The antibody Fv studied here covers a largely helical surface of a cytidine and deoxycytidylate deaminase domain-containing protein, where charged side chains lie among hydrophobic ones and short loops.

Target: MCQQHISAFVYDKRGRLLSSGQNSYIKTHPLQARIAAEVGEPHKVFLHAEVAALVKCDWDKAHRILVTRYNKQGKPLLAKPCKVCHQIIGMTNIKIVEHT

Starting Fv: VH: QVQLVQSGAEVKKPGSSVKVSCKASGYTFTNNNMHWVRQAPGQGLEWIGYIIPKYGNAEYNQKFKDKATITADESTNTAYMELSSLRSEDTAVYYCARRGNGLNYWGQGTLVTVSS VL: DIQMTQSPSTLSASVGDRVTITCSASSSLQLLHWYQQKPGKAPKLLIYTADILKSGVPARFSGSGSGTEFTLTISSLQPDDFATYYCHQDQYLPYTFGQGTKVEVK

Folding the sequences together gives this model.
Amino acid sequence: MCQQHISAFVYDKRGRLLSSGQNSYIKTHPLQARIAAEVGEPHKVFLHAEVAALVKCDWDKAHRILVTRYNKQGKPLLAKPCKVCHQIIGMTNIKIVEHT
Amino acid sequence: QVQLVQSGAEVKKPGSSVKVSCKASGYTFTNNNMHWVRQAPGQGLEWIGYIIPKYGNAEYNQKFKDKATITADESTNTAYMELSSLRSEDTAVYYCARRGNGLNYWGQGTLVTVSS
Amino acid sequence: DIQMTQSPSTLSASVGDRVTITCSASSSLQLLHWYQQKPGKAPKLLIYTADILKSGVPARFSGSGSGTEFTLTISSLQPDDFATYYCHQDQYLPYTFGQGTKVEVK
Repeated sequence: MCQQHISAFVYDKRGRLLSSGQNSYIKTHPLQARIAAEVGEPHKVFLHAEVAALVKCDWDKAHRILVTRYNKQGKPLLAKPCKVCHQIIGMTNIKIVEHT
Repeated sequence: QVQLVQSGAEVKKPGSSVKVSCKASGYTFTNNNMHWVRQAPGQGLEWIGYIIPKYGNAEYNQKFKDKATITADESTNTAYMELSSLRSEDTAVYYCARRGNGLNYWGQGTLVTVSS
Repeated sequence: DIQMTQSPSTLSASVGDRVTITCSASSSLQLLHWYQQKPGKAPKLLIYTADILKSGVPARFSGSGSGTEFTLTISSLQPDDFATYYCHQDQYLPYTFGQGTKVEVK
């Protein structure tokens, strides 16, 4: 089973980078786990890139989030935010969700 | 401008219940969880629980699970907290607070006084 | 439960002083926040996620720290800053606050 390299980048209305984050197959995160339980997916406890980025920025200023996924060889893969990430993004002012 | 406006002070007898309201404006009510925090006279802050208005379910600090019931009404953008079987040690100021990153907006507080 | 211990519990200071308040957590945290509360008023968020200043908060306030040790600093105390300060974590249930640090006039 290949591990996926997922990164998230959060930008304000002017296109300035507010924060970035990466997923983990090892780390859990209590915000990830909390939101996962709330959306009916309590097993999704490992840190998602979107959560990692959003915990380090002002959610009122966050406007756009870019999610990237690459395999171990560095090739880009399609990355779509999951139900947990859709919920936490909704708690912010993000209007634009992009993925590669 | 986010505003959270709470109901007025209450004086209650032991054994009764009280329902505190928190009316939200200036944002989409269902986007953020609403928390309740208490502060007994001269003491610090204590987290009670929160409601998820989108789904209508709540999470509680175990200390308060048999004391507090947290609800929300989407049609009026209002969160509620009911305290049951009131005792004198339930005397406190009760705050609602909206969660962003941290509790970024707070209501003015509601004093609930429980006395014989 | 995550225990949050602030030091000092009370601090006497003069206008212009540099004020430092610490918060020690019983477990490593990333989601630590600082609030200011004046008598008869609701708490006000100052700093979120250890070191990010909330919009509209004066630049004399700053936060630092990671792991289990966190610091709130007021670089030059102003009359408006005499208040009680709380650290808070919303990472692990139940969410907890420190016991508070009262900053009062010397």

All structures and binding outcomes here are computed, not measured. Numbering runs sequentially along each chain. Antibody residues and mutations are marked VH or VL, and unmarked residues belong to the target.

At the outset, VH meets E38, V39, W59 and G90, while VL meets P30, L31, R34 and D58. Each design is compared with the baseline, the best design so far.

## Design 1

VH N32Y/VL A50V enlarges a CDR-H1 residue that grazes M91 and a CDR-L2 residue without steady contact. Predicted binding is much weaker. No reliable pose emerges, possibly because tyrosine crowds the space beside M91.

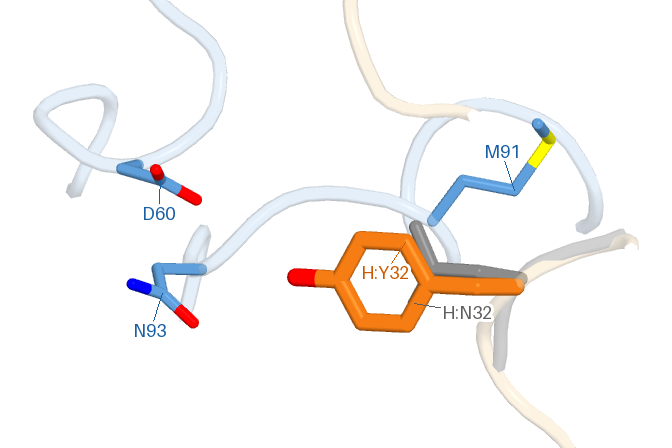
VH N32Y overlaid on the baseline pose near D60, M91 and N93, with old side chain gray, new orange and target blue. Throughout, dashed lines are the polar contacts of just the one model drawn; the discussion ignores those that don't recur across predictions.

## Design 2

VH N32F/G100Y with VL I52R alters light contacts with M91 and W59, respectively, and a VL position with no steady partner. This is a far poorer predicted binder, with no dependable pose. Either new ring may be too bulky.

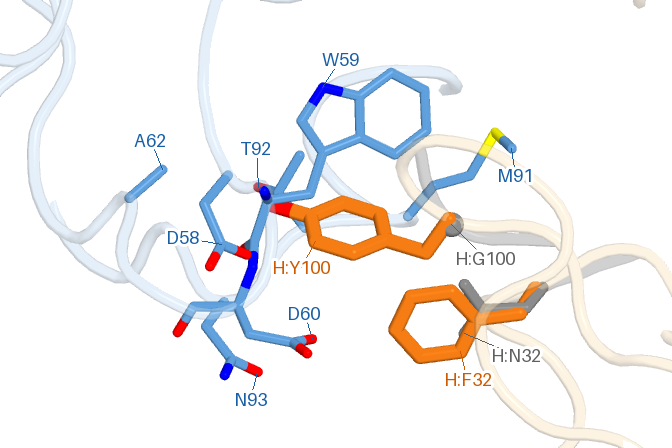
VH N32F/G100Y overlaid on the baseline pose near W59 and M91.

## Design 3

VH N31R/R99E/N101Q changes residues that respectively rest on G90, brush L31 and M91, and lie against W59. Predicted binding is stronger, and this becomes the baseline.

VH E99 forms a salt bridge with R34, despite sitting near the like-charged E38, and VL D90 gains one too. VH Q101 hydrogen-bonds to the backbone of C57 and W59, and the VH R31 backbone bonds to Q87. Charge reversal near R34 plausibly helps, though no mutation is isolated.

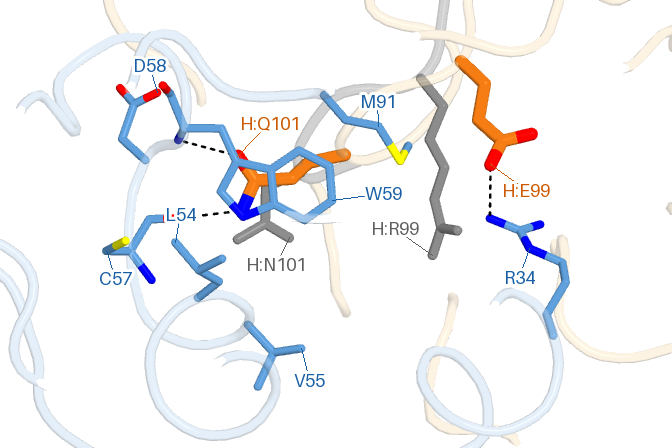
VH R99E/N101Q with R34, C57 and W59.

## Design 4

VH Q101Y/Y105K with VL D90Y replaces the partners of the C57 and W59 backbone, D60 and R34, respectively. Predicted binding is essentially unchanged, so the baseline stays. VH Y101 packs against V55 and W59 and bonds to the V55 backbone, VL Y90 hydrogen-bonds to R34, and VH K105 finds no steady partner. Gains may offset losses.

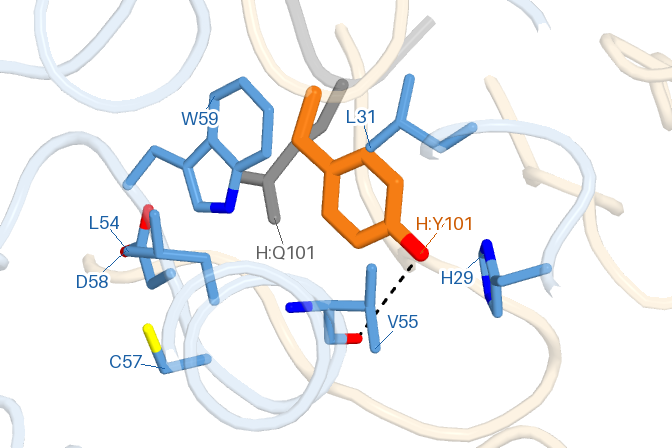
VH Q101Y with V55, C57 and W59.

## Design 5

VH Y50Q/VL L31H replaces a tyrosine that packs against and hydrogen-bonds to E38, and a leucine resting on P30. Predicted binding is much weaker. The pose is uncertain, but both mutations trade hydrophobic surface for polarity, which may undermine packing.

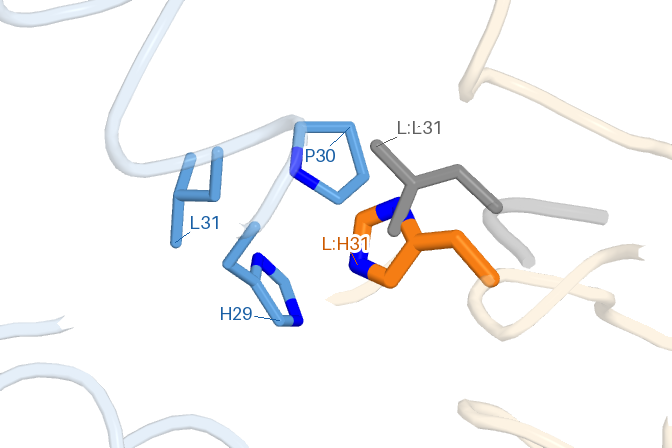
VL L31H with H29, P30 and L31.

## Design 6

VH Y50E/Y55E exchanges the CDR-H2 tyrosines on E38 and V39 for acids. The result is a much poorer predicted binder, lacking a credible pose. Lost rings and repulsion from E38 are both likely causes.

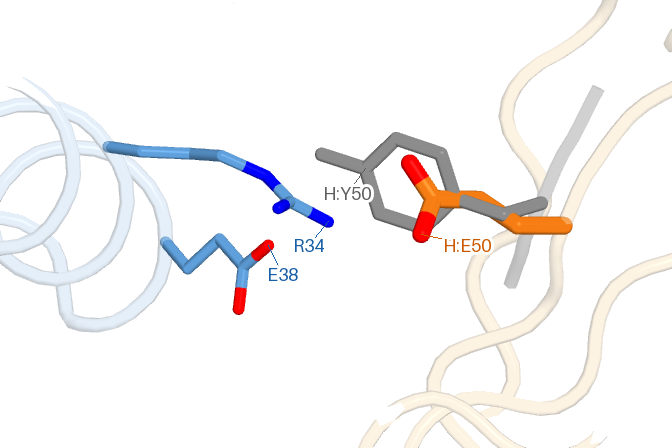
VH Y50E with R34 and E38.

## Design 7

VH G100F/Q101T alters the CDR-H3 glycine grazing W59 and M91 and the glutamine bonded to the target backbone. Predicted binding is far weaker, and the complex cannot be placed reliably. Phenylalanine may not fit, and threonine may not reach the backbone.

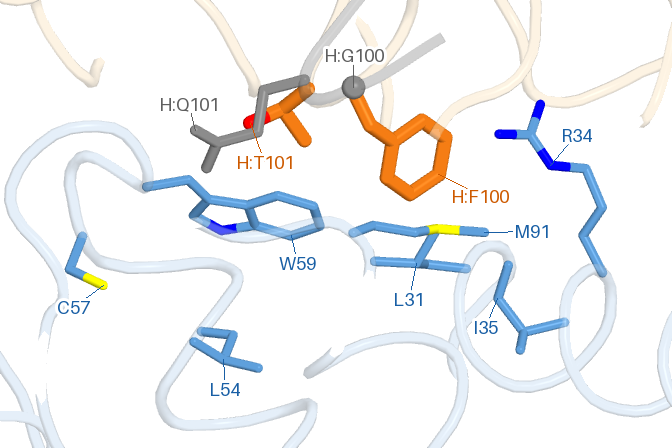
VH G100F/Q101T with C57, W59 and M91.

## Design 8

VH Y105D/VL S55N removes a hydrogen bond to D60 and changes a serine skimming D58 and K61. Predicted binding is weaker. VL N55 bonds to K61, but VH D105 puts negative charge beside D60. Since design 4 tolerates losing the same tyrosine, repulsion is a reasonable suspect.

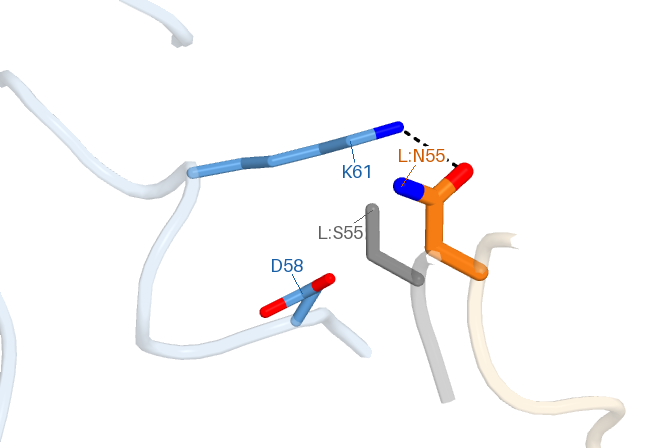
VL S55N with D58 and K61.

## Design 9

VH Y50I/G100D with VL I52T changes the partner of E38, the glycine near W59 and M91, and a faint contact with V55. This is a far poorer predicted binder. With no trustworthy pose, the cause stays open, although both VH positions feature in earlier large losses.

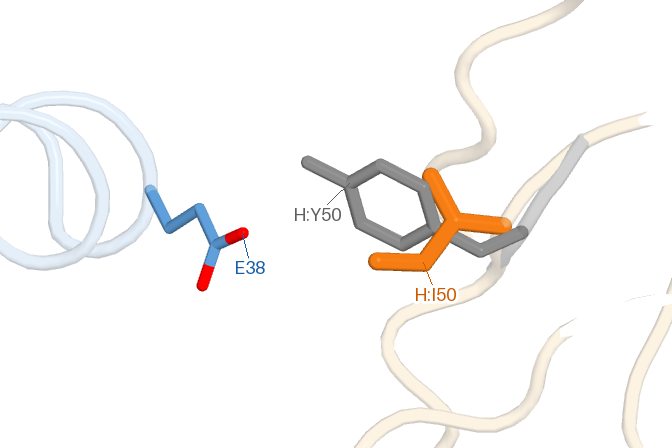
VH Y50I overlaid on the baseline pose beside E38.

## Design 10

VL Y48L/Y95F changes a framework tyrosine brushing C57 and D58 and a CDR-L3 tyrosine hydrogen-bonded to R34. Predicted binding is stronger, and both mutations are carried forward.

VL F95 packs against R34, while VL L48 only grazes D58. Nearby, VL I52 settles on C57, VL K54 forms a salt bridge with D58, and the VL S55 backbone bonds to D58, although VH Y105 releases D60. The smaller leucine may let CDR-L2 approach this target loop.

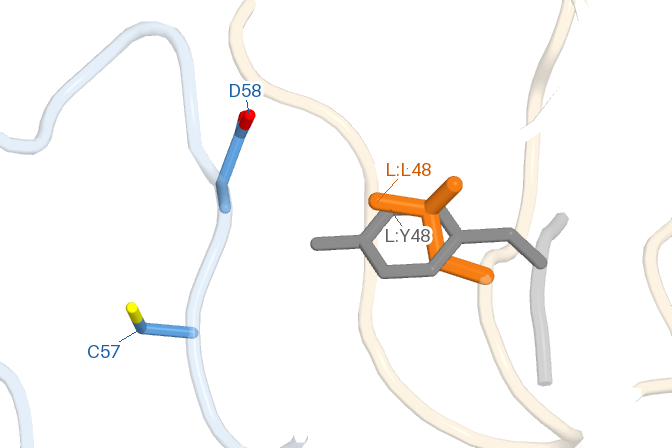
VL Y48L with C57 and D58.

## Design 11

VH N32H/VL D90T replaces an asparagine now bonded to the M91 backbone and an aspartate now only skimming R34. This better predicted binder becomes the baseline.

VH H32 packs against M91, the VL T90 backbone bonds to R34, and VL I52 gains contact with D58. Histidine may fit where the larger rings of designs 1 and 2 do not, but the credit cannot be divided.

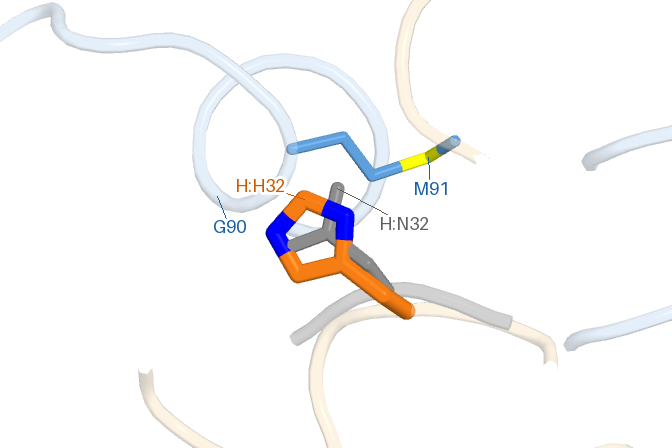
VH N32H with G90 and M91.

## Design 12

VH Y50Q with VL S55R/T90K alters the partners of E38, of D58 and K61, and of R34, respectively. Predicted binding is much weaker. The pose shifts: VH Q50 grazes K56, VL K90 bonds to the V55 backbone, and VL R55 has no steady contact. Losing the tyrosine or bringing lysine toward R34 could disfavor the original arrangement.

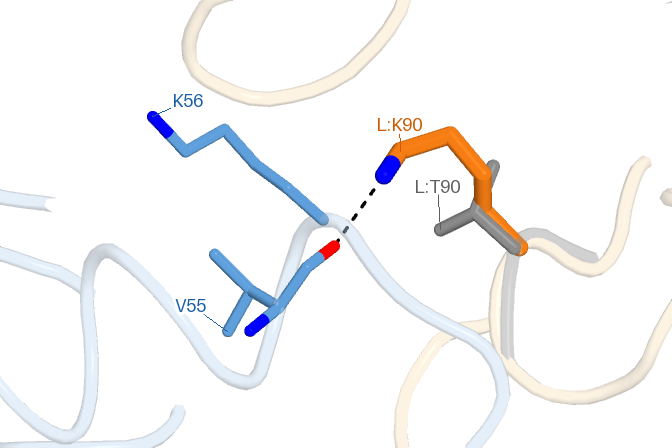
VL T90K with V55 and K56, the old binder overlaid on the new pose.

## Design 13

VH Q101N/VL T90D restores two starting residues, replacing those bonded to the C57 and W59 backbone and to R34. Predicted binding is weaker. VH N101 keeps the bond to C57 but not W59, probably because it is one carbon shorter, and VL D90 scarcely reaches R34.

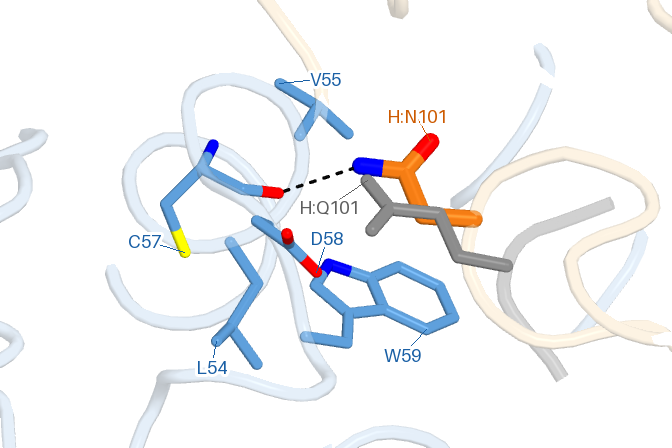
VH Q101N with C57 and W59.

## Design 14

VH Y50M/VL Q30R changes the tyrosine on E38 and a CDR-L1 glutamine against P30. The design is a much poorer predicted binder, with no settled pose. Methionine offers neither ring nor hydroxyl to E38, though the arginine may also contribute.

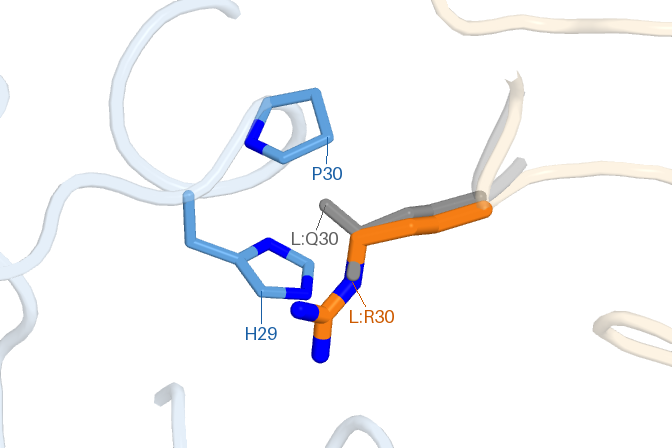
VL Q30R overlaid on the baseline pose near H29 and P30.

## Design 15

VH N33S/Y55K replaces a hydrogen-bond partner of E38 and the ring on V39. Predicted binding is weaker. VH K55 still touches V39 and bonds to the E38 backbone, but VH S33 merely brushes R34. Serine seems too short to hold E38.

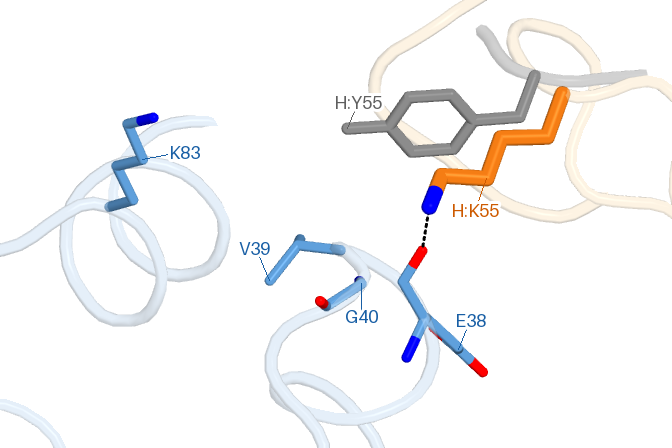
VH Y55K with E38 and V39.

## Design 16

VL I52N/T90D changes an isoleucine lying across K56, C57 and D58, and the threonine bonded to R34. This is a poorer predicted binder. VL D90 forms a salt bridge with R34, but VL N52 only skims V55 and K56. Lost hydrophobic packing may outweigh the ion pair.

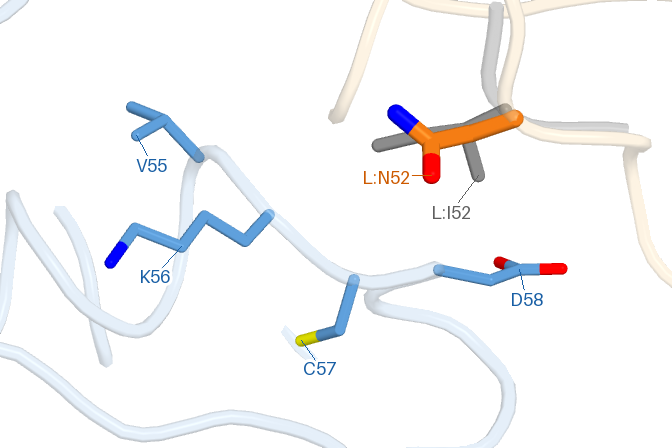
VL I52N with V55, K56, C57 and D58.

## Design 17

VH Y50W/VL L31M substitutes the tyrosine on E38 and the leucine on P30 and L31. Predicted binding is weaker. VL M31 keeps both contacts, whereas VH W50 moves onto R34, and VL T90 and VL F95 lose their hold on that arginine. The larger ring probably displaces them.

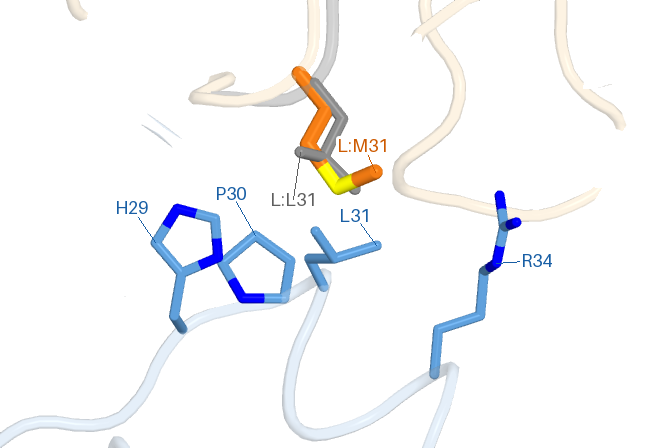
VL L31M with P30, L31 and R34.

## Design 18

VL Q30L/F95Q changes the residues packed against P30 and R34, respectively. Predicted binding is weaker. VL L30 stays on P30, but VL Q95 hardly meets R34 and the VL T90 bond disappears, suggesting that the arginine prefers a flat ring.

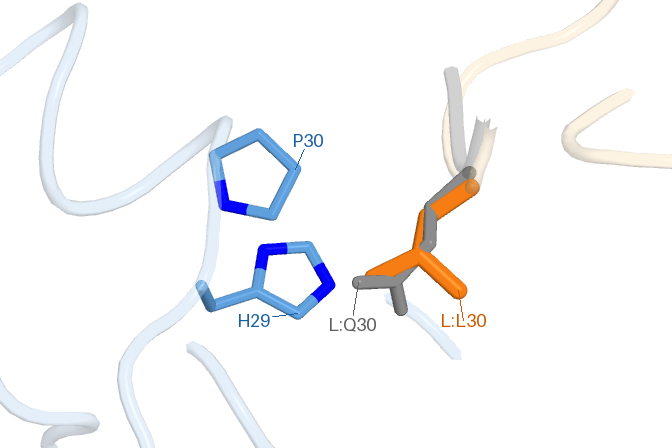
VL Q30L with H29 and P30.

## The resulting Fv

Design 11 is the best overall, a far better predicted binder than the start, with a confidently modelled interface. It carries VH N31R/N32H/R99E/N101Q and VL Y48L/D90T/Y95F.

Final Fv: VH: QVQLVQSGAEVKKPGSSVKVSCKASGYTFTRHNMHWVRQAPGQGLEWIGYIIPKYGNAEYNQKFKDKATITADESTNTAYMELSSLRSEDTAVYYCAREGQGLNYWGQGTLVTVSS VL: DIQMTQSPSTLSASVGDRVTITCSASSSLQLLHWYQQKPGKAPKLLILTADILKSGVPARFSGSGSGTEFTLTISSLQPDDFATYYCHQTQYLPFTFGQGTKVEVK

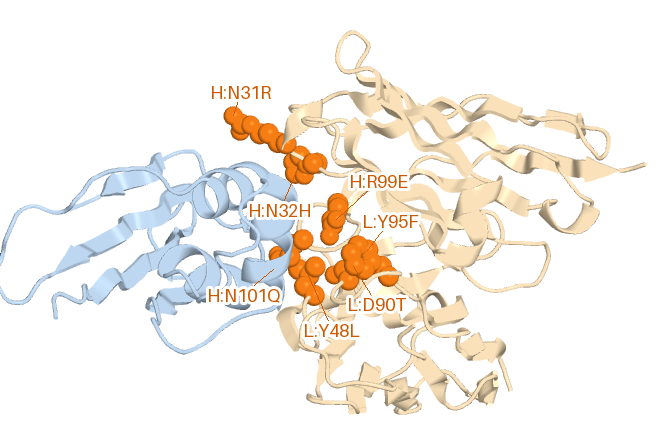
The final complex, with target pale blue, binder pale orange and mutated side chains as orange spheres.

## What the target asks of a binder

Because mutations arrive in groups, each preference is an inference. Around R34, the predictions favor an acid at VH 99, phenylalanine at VL 95 and threonine at VL 90. For E38 and V39, they favor VH N33 and tyrosines at VH 50 and VH 55. Along K56 to K61, they favor the reach of VH Q101, hydrophobic VL I52 and VL L48, and polar VL K54 and VL S55. VH R31 and VH H32 cover Q87, G90 and M91, while VL Q30, VL L31 and VL Q91 cover P30.

The predictions disfavor six-membered rings at VH 32 and added acids beside D60 or in place of the CDR-H2 tyrosines. Above all, they favor keeping VH Y50 and VH G100, since every design that replaces either is a poorer predicted binder.